The target was a DUF3906 domain-containing protein.

Target sequence: MNLYRFEVTLKGNEVIHVVIAAENDEDAFRLVDVEIEKHFLKLPEIQDISLYEKKKIRKGNGFVLSRLETA

Starting antibody Fv, numbered sequentially along each chain: VH: EVQLQQSGTVLARPGTSVKMSCKASGYTFTDYNIHWVKQRPGQGLEWIGSINTKNGEANYKQKFKGKAKLTAVTSASTAYMEVNSLTNEDSAVYYCTRLSYNSKLDYWGQGTLVTVSA VL: DIQMTQTTSSLSASLGDRVTIGCRASQDIWRQVNWYQQKPDGAVRLLIYYASSLGSGVPSRFSGSGSGTHFSLTISNLEQEDIGTYFCHQRFTKPRTFGSGTKLEIK

Predicted complex (target, then binder):
Amino acid sequence: MNLYRFEVTLKGNEVIHVVIAAENDEDAFRLVDVEIEKHFLKLPEIQDISLYEKKKIRKGNGFVLSRLETA
Amino acid sequence: EVQLQQSGTVLARPGTSVKMSCKASGYTFTDYNIHWVKQRPGQGLEWIGSINTKNGEANYKQKFKGKAKLTAVTSASTAYMEVNSLTNEDSAVYYCTRLSYNSKLDYWGQGTLVTVSA
Amino acid sequence: DIQMTQTTSSLSASLGDRVTIGCRASQDIWRQVNWYQQKPDGAVRLLIYYASSLGSGVPSRFSGSGSGTHFSLTISNLEQEDIGTYFCHQRFTKPRTFGSGTKLEIK
């Protein structure tokens, strides 16, 4: 079981980060679409999904999320 | 019809800078990021970075940070790349391309040839 | 960074042939691969995205397959306009990386 962080680019150049818990990379990528559909009232056009970080789910693991983590 | 028109061939001396352009037409410029790709003679394609055409934020491959500068002028629907401190290693064709739905680089400019010689 | 390896640097084939170009990723990237064609004049276009989906306006004689670490681009019924260099491209993580390319020539 892993914790995944994705960088997602939406049409109109909005960049968001999506965090997913999944057993493997395939499920994680598919679940990004699912979480975006749950989050937005109007389904946005997803231009890009990029795996940014991946960690095992263990006590003490986590991600630091910052507005300036791009580039 | 979507087009990315790039500026013409540049002959430059070592140590100087070059600024090249990529003019977009046929779509809403601020809806899509522009990516830049380098190709040295006889070599493959290498990603340089991208520019957010709406807010002007750029992302770079580590080796190009400080070497390349990406900008965009929304009113002109044009993206720019400046490459500084030119060396022979910078002699290449540079492409701009548009990132669209499902990670597609779906339209490419014709390329800008930069030749750096003493 | 993820390396994309195209071990065949050049390939010659006859008109009408079926040609397969391979690409290997340095780690499991599942289906996060695109294919691009560069014509002899330098023009680049998208052929295949998401391992097997055809790009807009791409002839059906082009097909893509594979998952995990091994990917293939197949051209059936080879035509003269198919001369060029073919690059795989991973869209799994940043920085984005391309294969070294496979140059296709017609005998």
């Amino acid at each position: 079981m892993n914790l995944y962080r994705f960088e997602v680019t939406l049409k109109g150049n909005e960049v968001i980060h999506v965090v997913i818990a999944a057993e493997n990379d395939e499920d994680a990528f598919r679940l990004v679409d699912v979480e975006i559909e749950k989050h937005f009232l109007k389904l946005p056009e997803i231009q890009d999904i990029s795996l940014y970080e991946k960690k095992k789910i263990r006590k003490g693991n986590g991600f630091v999320l910052s507005r300036l983590e791009t580039a | 019809e979507v087009q990315l028109q790039q500026s013409g061939t540049v002959l430059a001396r070592p140590g100087t800078s070059v600024k090249m352009s990529c003019k977009a037409s046929g779509y809403t410029f601020t809806d899509y990021n522009i990516h830049w790709v380098k190709q040295r003679p006889g070599q493959g394609l290498e990603w340089i970075g991208s520019i957010n055409t709406k807010n002007g934020e750029a992302n770079y491959k580590q080796k190009f940070k400080g070497k390349a500068k990406l900008t965009a002028v929304t009113s002109a629907s044009t993206a720019y790349m400046e490459v500084n401190s030119l060396t022979n290693e910078d002699s290449a064709v540079y492409y701009c391309t548009r990132l669209s739905y499902n990670s597609k680089l779906d339209y490419w400019g014709q390329g800008t040839l930069v030749t750096v010689s003493a | 960074d993820i390396q994309m390896t195209q071990t065949t640097s050049s390939l010659s084939a006859s008109l009408g042939d079926r040609v397969t170009i391979g690409c290997r990723a340095s780690q499991d990237i599942w289906r996060q691969v695109n294919w691009y064609q560069q014509k002899p004049d330098g023009a680049v276009r998208l052929l295949i995205y998401y391992a097997s989906s055809l790009g807009s306006g791409v002839p059906s004689r082009f097909s893509g397959s594979g998952s995990g670490t091994h990917f293939s681009l197949t051209i059936s019924n080879l035509e003269q306009e198919d001369i060029g260099t073919y690059f795989c491209h991973q869209r799994f993580t940043k920085p984005r990386t391309f294969g070294s390319g496979t140059k296709l020539e017609i005998k």

The structures and binding outcomes here were all predicted, with no measurements behind them.

## Heavy-chain N59Y, light-chain Q32D

Introduced together, heavy-chain N59Y and light-chain Q32D were a large setback for predicted binding. Asn59 had made no steady contact, while Gln32 had rested against target Phe29. The mutant could not be placed confidently on the target. Asp32 may have been unwelcome near the target's acidic Asp25 and Glu26, but the mutations could not be judged separately.

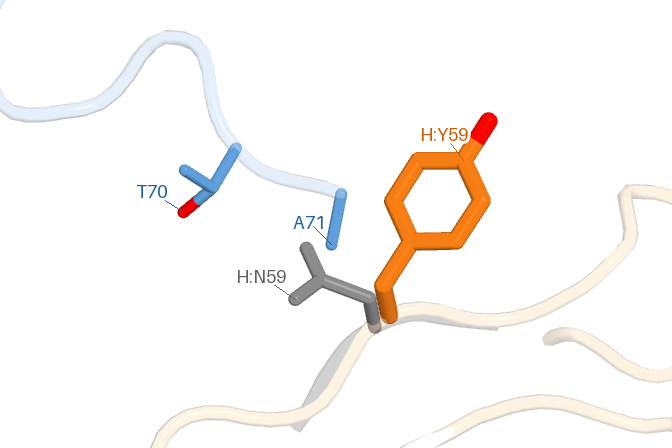
Heavy-chain N59Y overlaid on the earlier pose near target Thr70 and Ala71, with the old side chain gray, the new one orange and target residues blue. Here and below, any dashes link polar atoms that lie close in one sampled model; a bond that most other predictions lack is treated as absent in the text.

## Light-chain T93I

Binding-wise, the light-chain T93I mutant was predicted to be impaired. Thr93, in CDR-L3, had hydrogen-bonded to the backbone of target Leu51. Isoleucine lacks the hydroxyl and is larger, so it may have crowded this strand, though no reliable pose emerged to show it.

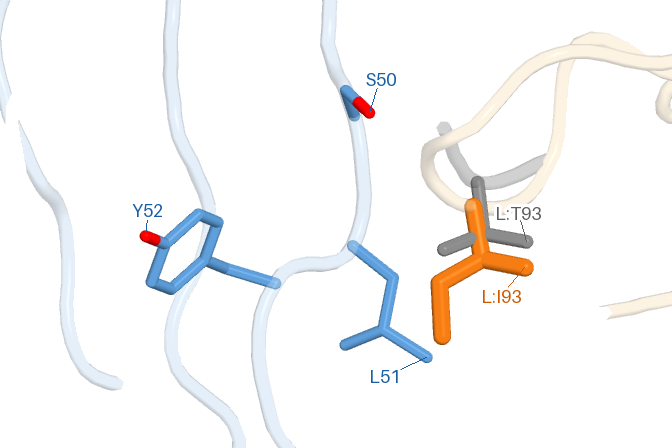
Light-chain T93I with target Ser50, Leu51 and Tyr52.

## Heavy-chain Y101A

The heavy-chain Y101A mutant was a keeper, predicted to bind far better. Alanine touched target Glu45 just as tyrosine had, while new backbone-mediated hydrogen bonds linked heavy-chain Tyr32 to target Asn13 and light-chain Lys94 to target Ser50. Removing the ring probably let CDR-H3 settle more comfortably. This became the current lead.

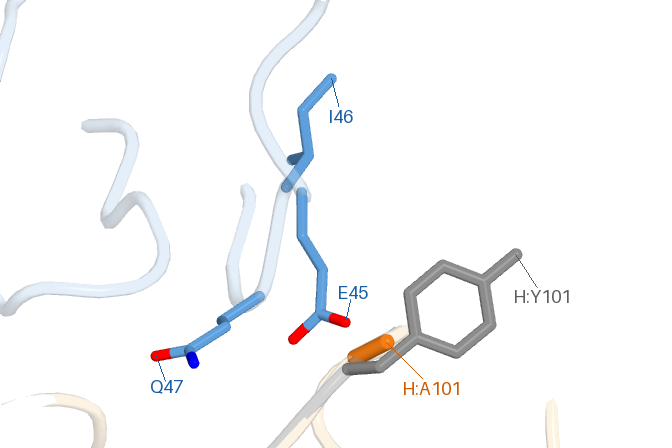
Heavy-chain Y101A with target Glu45, Ile46 and Gln47.

## Heavy-chain D31N and L99V

In this lead, heavy-chain D31N and L99V set predicted binding back. Asn31 kept the aspartate's contacts with target Lys11, Gly12 and Gln47, but Val99 lost the leucine's packing against target Asp48 and only grazed Gln47. Heavy-chain Tyr32 also lost its bond to target Asn13. The shorter side chain at 99 was the likelier cause.

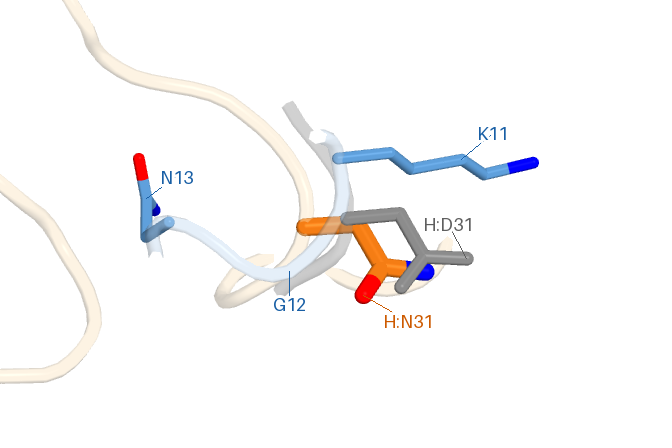
Heavy-chain D31N with target Lys11, Gly12 and Asn13.

## Heavy-chain T53N

Predicted binding was essentially unchanged in the heavy-chain T53N mutant. Both residues hydrogen-bonded to target Asn13, so either small polar side chain seemed adequate at this CDR-H2 position. The current lead kept threonine.

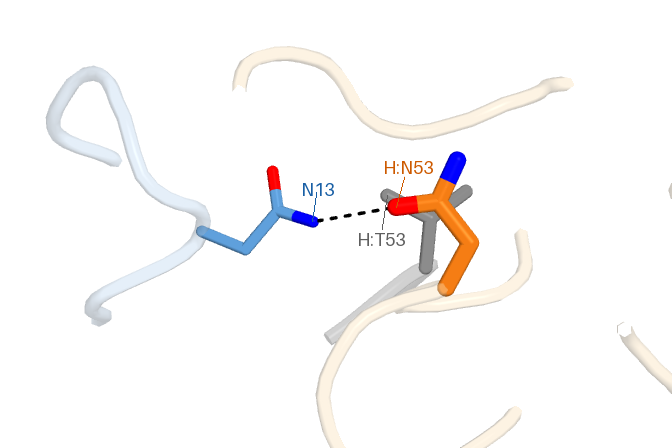
Heavy-chain T53N with target Asn13.

## Heavy-chain L99T

The heavy-chain L99T mutant was one to drop, with weaker predicted binding. Like valine, threonine fell short of target Asp48 and merely brushed Gln47. This time the mutation stood alone, which supported the idea that position 99 needed leucine's reach.

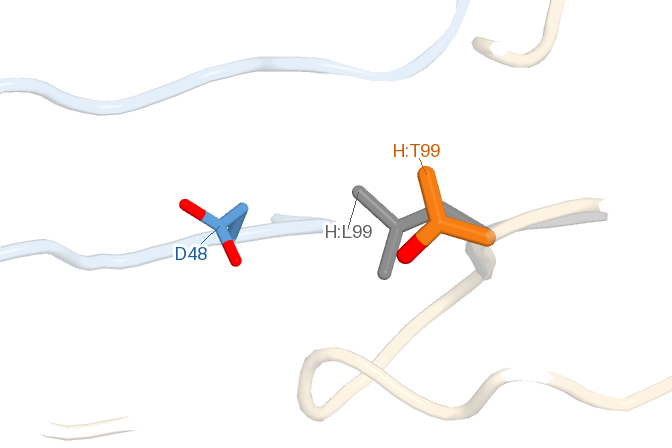
Heavy-chain L99T with target Asp48.

## Light-chain T93V

Introduced into the current lead, light-chain T93V was neutral for predicted binding and was not retained. Valine traded the hydrogen bond to target Leu51 for packing against it. The hydroxyl thus looked dispensable, and isoleucine's earlier trouble was more plausibly size, although that was tested in a different lead.

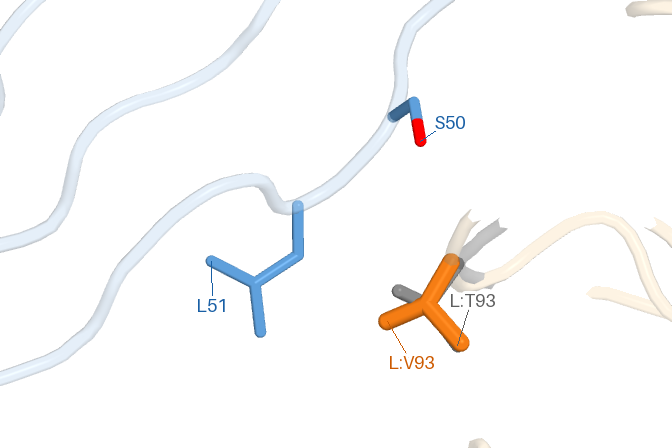
Light-chain T93V with target Ser50 and Leu51.

## Light-chain R91M

Modelled binding was impaired in the light-chain R91M mutant. Arginine and methionine both made only glancing contact with target Ile49, so direct contacts did not explain it. Heavy-chain Tyr32 lost its bond to target Asn13, hinting that Arg91 helped position the binding loops.

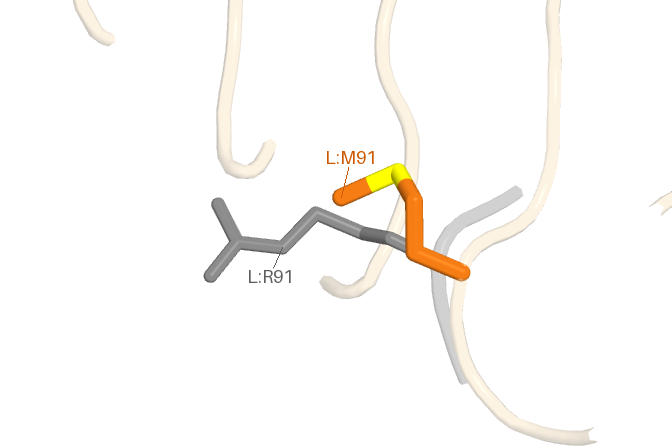
Light-chain R91M, with no target residue close enough to draw.

## Heavy-chain N33R

The heavy-chain N33R mutant earned its place, with better predicted binding. Asn33, in CDR-H1, had bonded to target Asn13 through its own backbone. Arginine instead lay against Asn13 and hydrogen-bonded to that residue's backbone, probably helped by its long, donor-rich side chain. Heavy-chain Thr53 gained a backbone bond to Asn13 as Tyr32 lost its own. The current lead now carried Y101A and N33R.

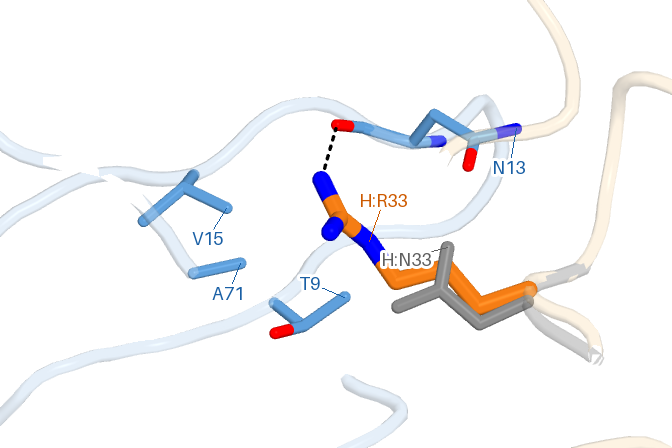
Heavy-chain N33R with target Thr9, Asn13, Val15 and Ala71.

## Heavy-chain N52Q, light-chain R91F

Together, heavy-chain N52Q and light-chain R91F dealt predicted binding a large setback. Gln52 added a hydrogen bond to the backbone of target Asn13, but heavy-chain Arg33 stopped packing there. Phe91 only skimmed target Asp48 and Ile49, and heavy-chain Asn102 lost its backbone pairing with target Gln47. Either mutation could have unsettled its neighbours.

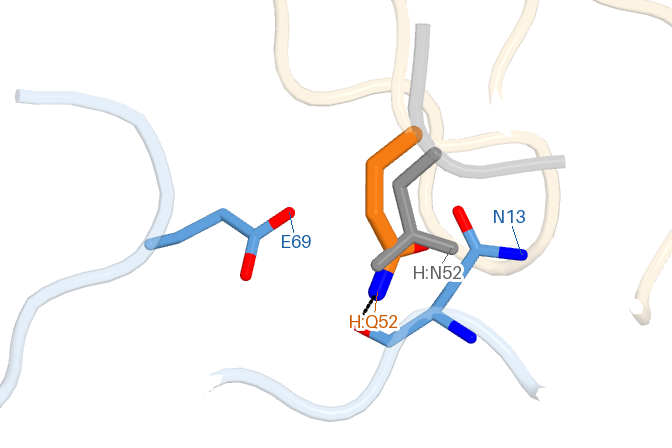
Heavy-chain N52Q with target Asn13 and Glu69.

## Heavy-chain L99F and N102S

Binding-wise, the mutant with heavy-chain L99F and N102S was predicted to be severely impaired. Phe99 still packed against target Asp48 and added Gln47, but Ser102 lacked the asparagine's backbone pairing with Gln47. The ring might have displaced CDR-H3, or serine might have changed the loop's shape.

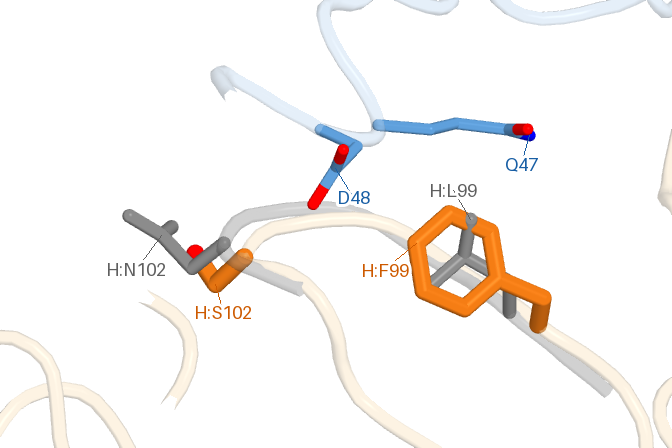
Heavy-chain L99F and N102S with target Gln47 and Asp48.

## Heavy-chain D31N and L99I

The mutant with heavy-chain D31N and L99I brought no predicted gain or loss, and the current lead stood. Asn31 again preserved the aspartate's contacts, mostly made through backbone, while Ile99 kept the packing against target Asp48. That strengthened the case that valine had caused the earlier loss.

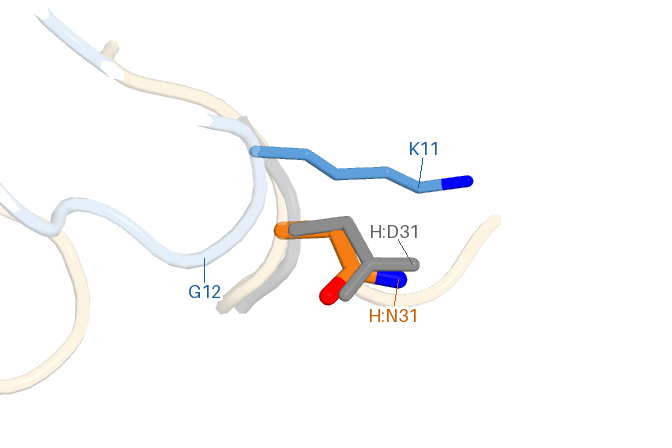
Heavy-chain D31N with target Lys11 and Gly12.

## Light-chain F92W and R96Y

Introduced as a pair, light-chain F92W and R96Y lowered predicted binding. Trp92 retained the phenylalanine's contacts with target Asp25, Phe29 and Leu51 and also reached Phe6. Tyr96 packed and hydrogen-bonded with target Asp48 and Ser50, but gave up the arginine's salt bridge to Asp48 and its bond to the Ile49 backbone. The missing charge was a plausible cause, though it was not isolated.

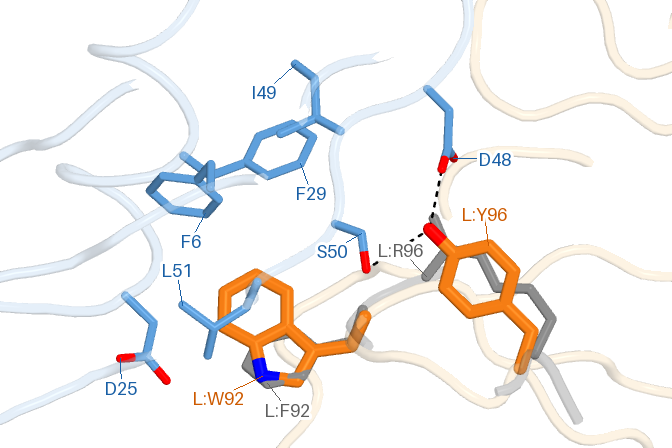
Light-chain F92W and R96Y with target Phe6, Asp25, Phe29 and Asp48 through Leu51.

## Light-chain R91G

Computed binding was impaired in the light-chain R91G mutant. Position 91 still scarcely met target Ile49, but light-chain Lys94 and Arg96 lost hydrogen bonds to target Ser50 and Ile49, respectively. The backbone pairing of heavy-chain Asn102 slipped from target Gln47 to Ile46. Again, Arg91 appeared to support the surrounding loops.

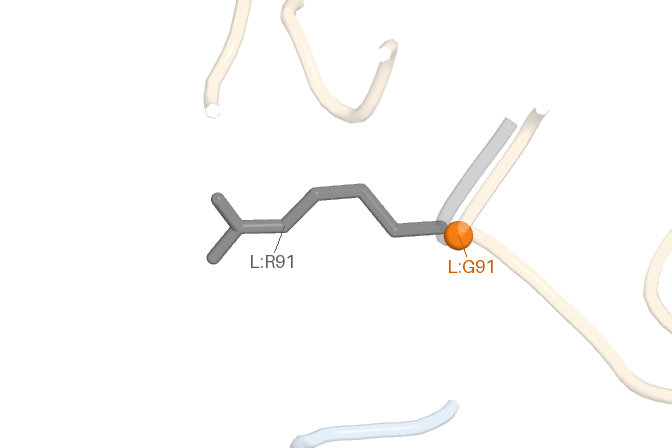
Light-chain R91G, with no target residue within drawing range.

## Heavy-chain K54E

The heavy-chain K54E mutant neither gained nor lost in predicted binding and was set aside. Lys54 had hydrogen-bonded to the backbone of target Gly12 and packed against Gly12 and Asn13, which glutamate hardly reached. New contacts may have compensated, including a salt bridge from heavy-chain Asp31 to target Lys11 and hydrogen bonds to target Glu69 and Thr70.

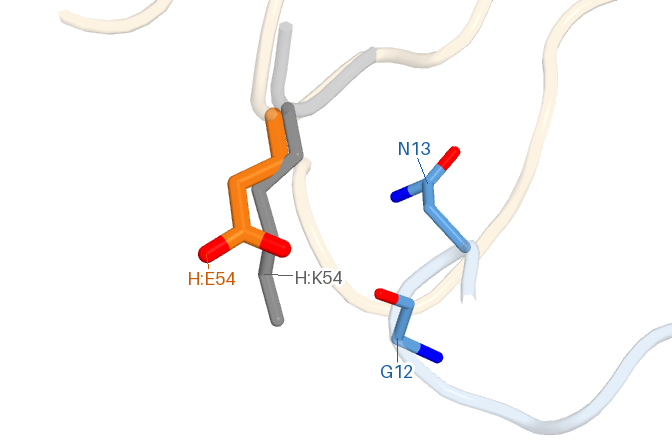
Heavy-chain K54E with target Gly12 and Asn13.

## Heavy-chain T30D

In the current lead, heavy-chain T30D was a neutral change for predicted binding and was not kept. Both residues bonded to target Asn13 through their own backbone, which probably explained why the side chain mattered little.

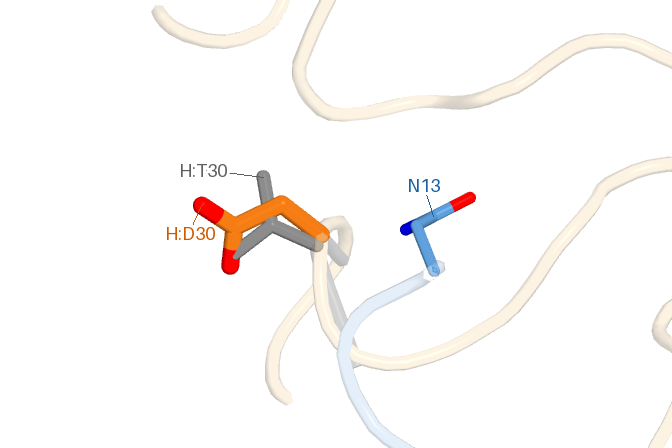
Heavy-chain T30D with target Asn13.

## Heavy-chain K54N and N59F

Binding-wise, the mutant with heavy-chain K54N and N59F was predicted to be improved, and it became the current lead. Asn54 kept the hydrogen bond to target Gly12 but shed the lysine's packing. Asn59 had by now come to lie against target Thr70 and Ala71, whereas Phe59 covered Glu69 and Ala71. Heavy-chain Arg33 gained a further bond to target Asn13, and light-chain Lys94 exchanged its bond to target Ser50 for one to Thr70. The ring's broad face may have suited the target's tail, but neither mutation was tested alone.

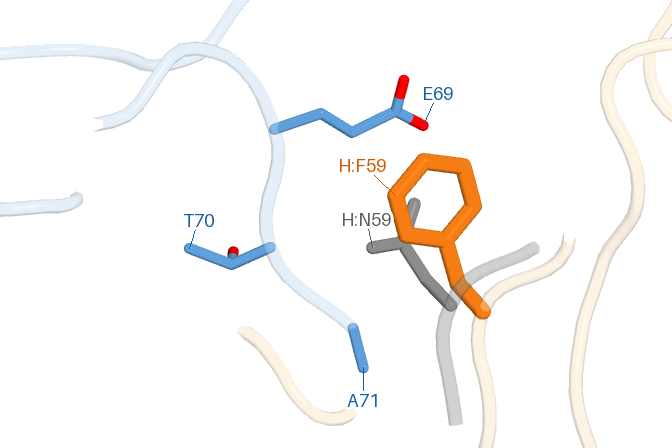
Heavy-chain N59F with target Glu69, Thr70 and Ala71.

## What the predictions favored

The best design carried heavy-chain N33R, K54N, N59F and Y101A with the light chain unchanged. It had a confidently modelled interface and was predicted to bind far better than the start.

Final sequence: VH: EVQLQQSGTVLARPGTSVKMSCKASGYTFTDYRIHWVKQRPGQGLEWIGSINTNNGEAFYKQKFKGKAKLTAVTSASTAYMEVNSLTNEDSAVYYCTRLSANSKLDYWGQGTLVTVSA VL: DIQMTQTTSSLSASLGDRVTIGCRASQDIWRQVNWYQQKPDGAVRLLIYYASSLGSGVPSRFSGSGSGTHFSLTISNLEQEDIGTYFCHQRFTKPRTFGSGTKLEIK

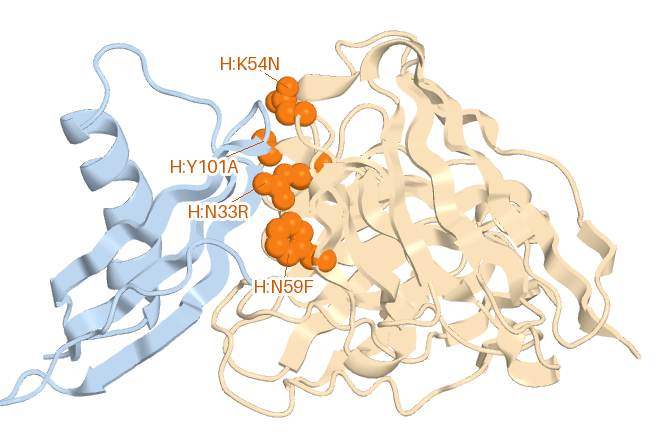
The final complex, with the target pale blue, the binder pale orange and the side chains that differ from the start as orange spheres.

Along the target's Glu45 to Leu51 stretch, the predictions favored a close fit with backbone pairing, from heavy-chain Asn102 and Ser103 to Gln47 and from light-chain Phe92 to Leu51. Small alanine at heavy-chain 101 gave the largest gain. Heavy-chain 99 suited leucine or isoleucine, long enough to meet target Asp48, and light-chain 93 suited threonine or valine.

Around target Gly12 and Asn13, the models favored hydrogen-bonding partners, especially arginine at heavy-chain 33, while heavy-chain 30, 31, 53 and 54 tolerated the polar swaps tried. Positive side chains met the target's acids in the final model: heavy-chain Arg33 with Glu69, light-chain Lys94 with Glu7 and light-chain Arg96 with Asp48. Light-chain Trp30, Gln32 and Phe92 covered the target helix at Asp25, Glu26 and Phe29. Heavy-chain Phe59 against the target's tail was favored in combination with Asn54.

The predictions argued against tyrosine at heavy-chain 101, short side chains at heavy-chain 99, isoleucine at light-chain 93 and replacing light-chain Arg91, despite its slight target contact. More tentatively, since the evidence came from paired mutations, they disfavored an acid at light-chain 32, losing the charge at light-chain 96 and disturbing the CDR-H3 pairing with target Gln47.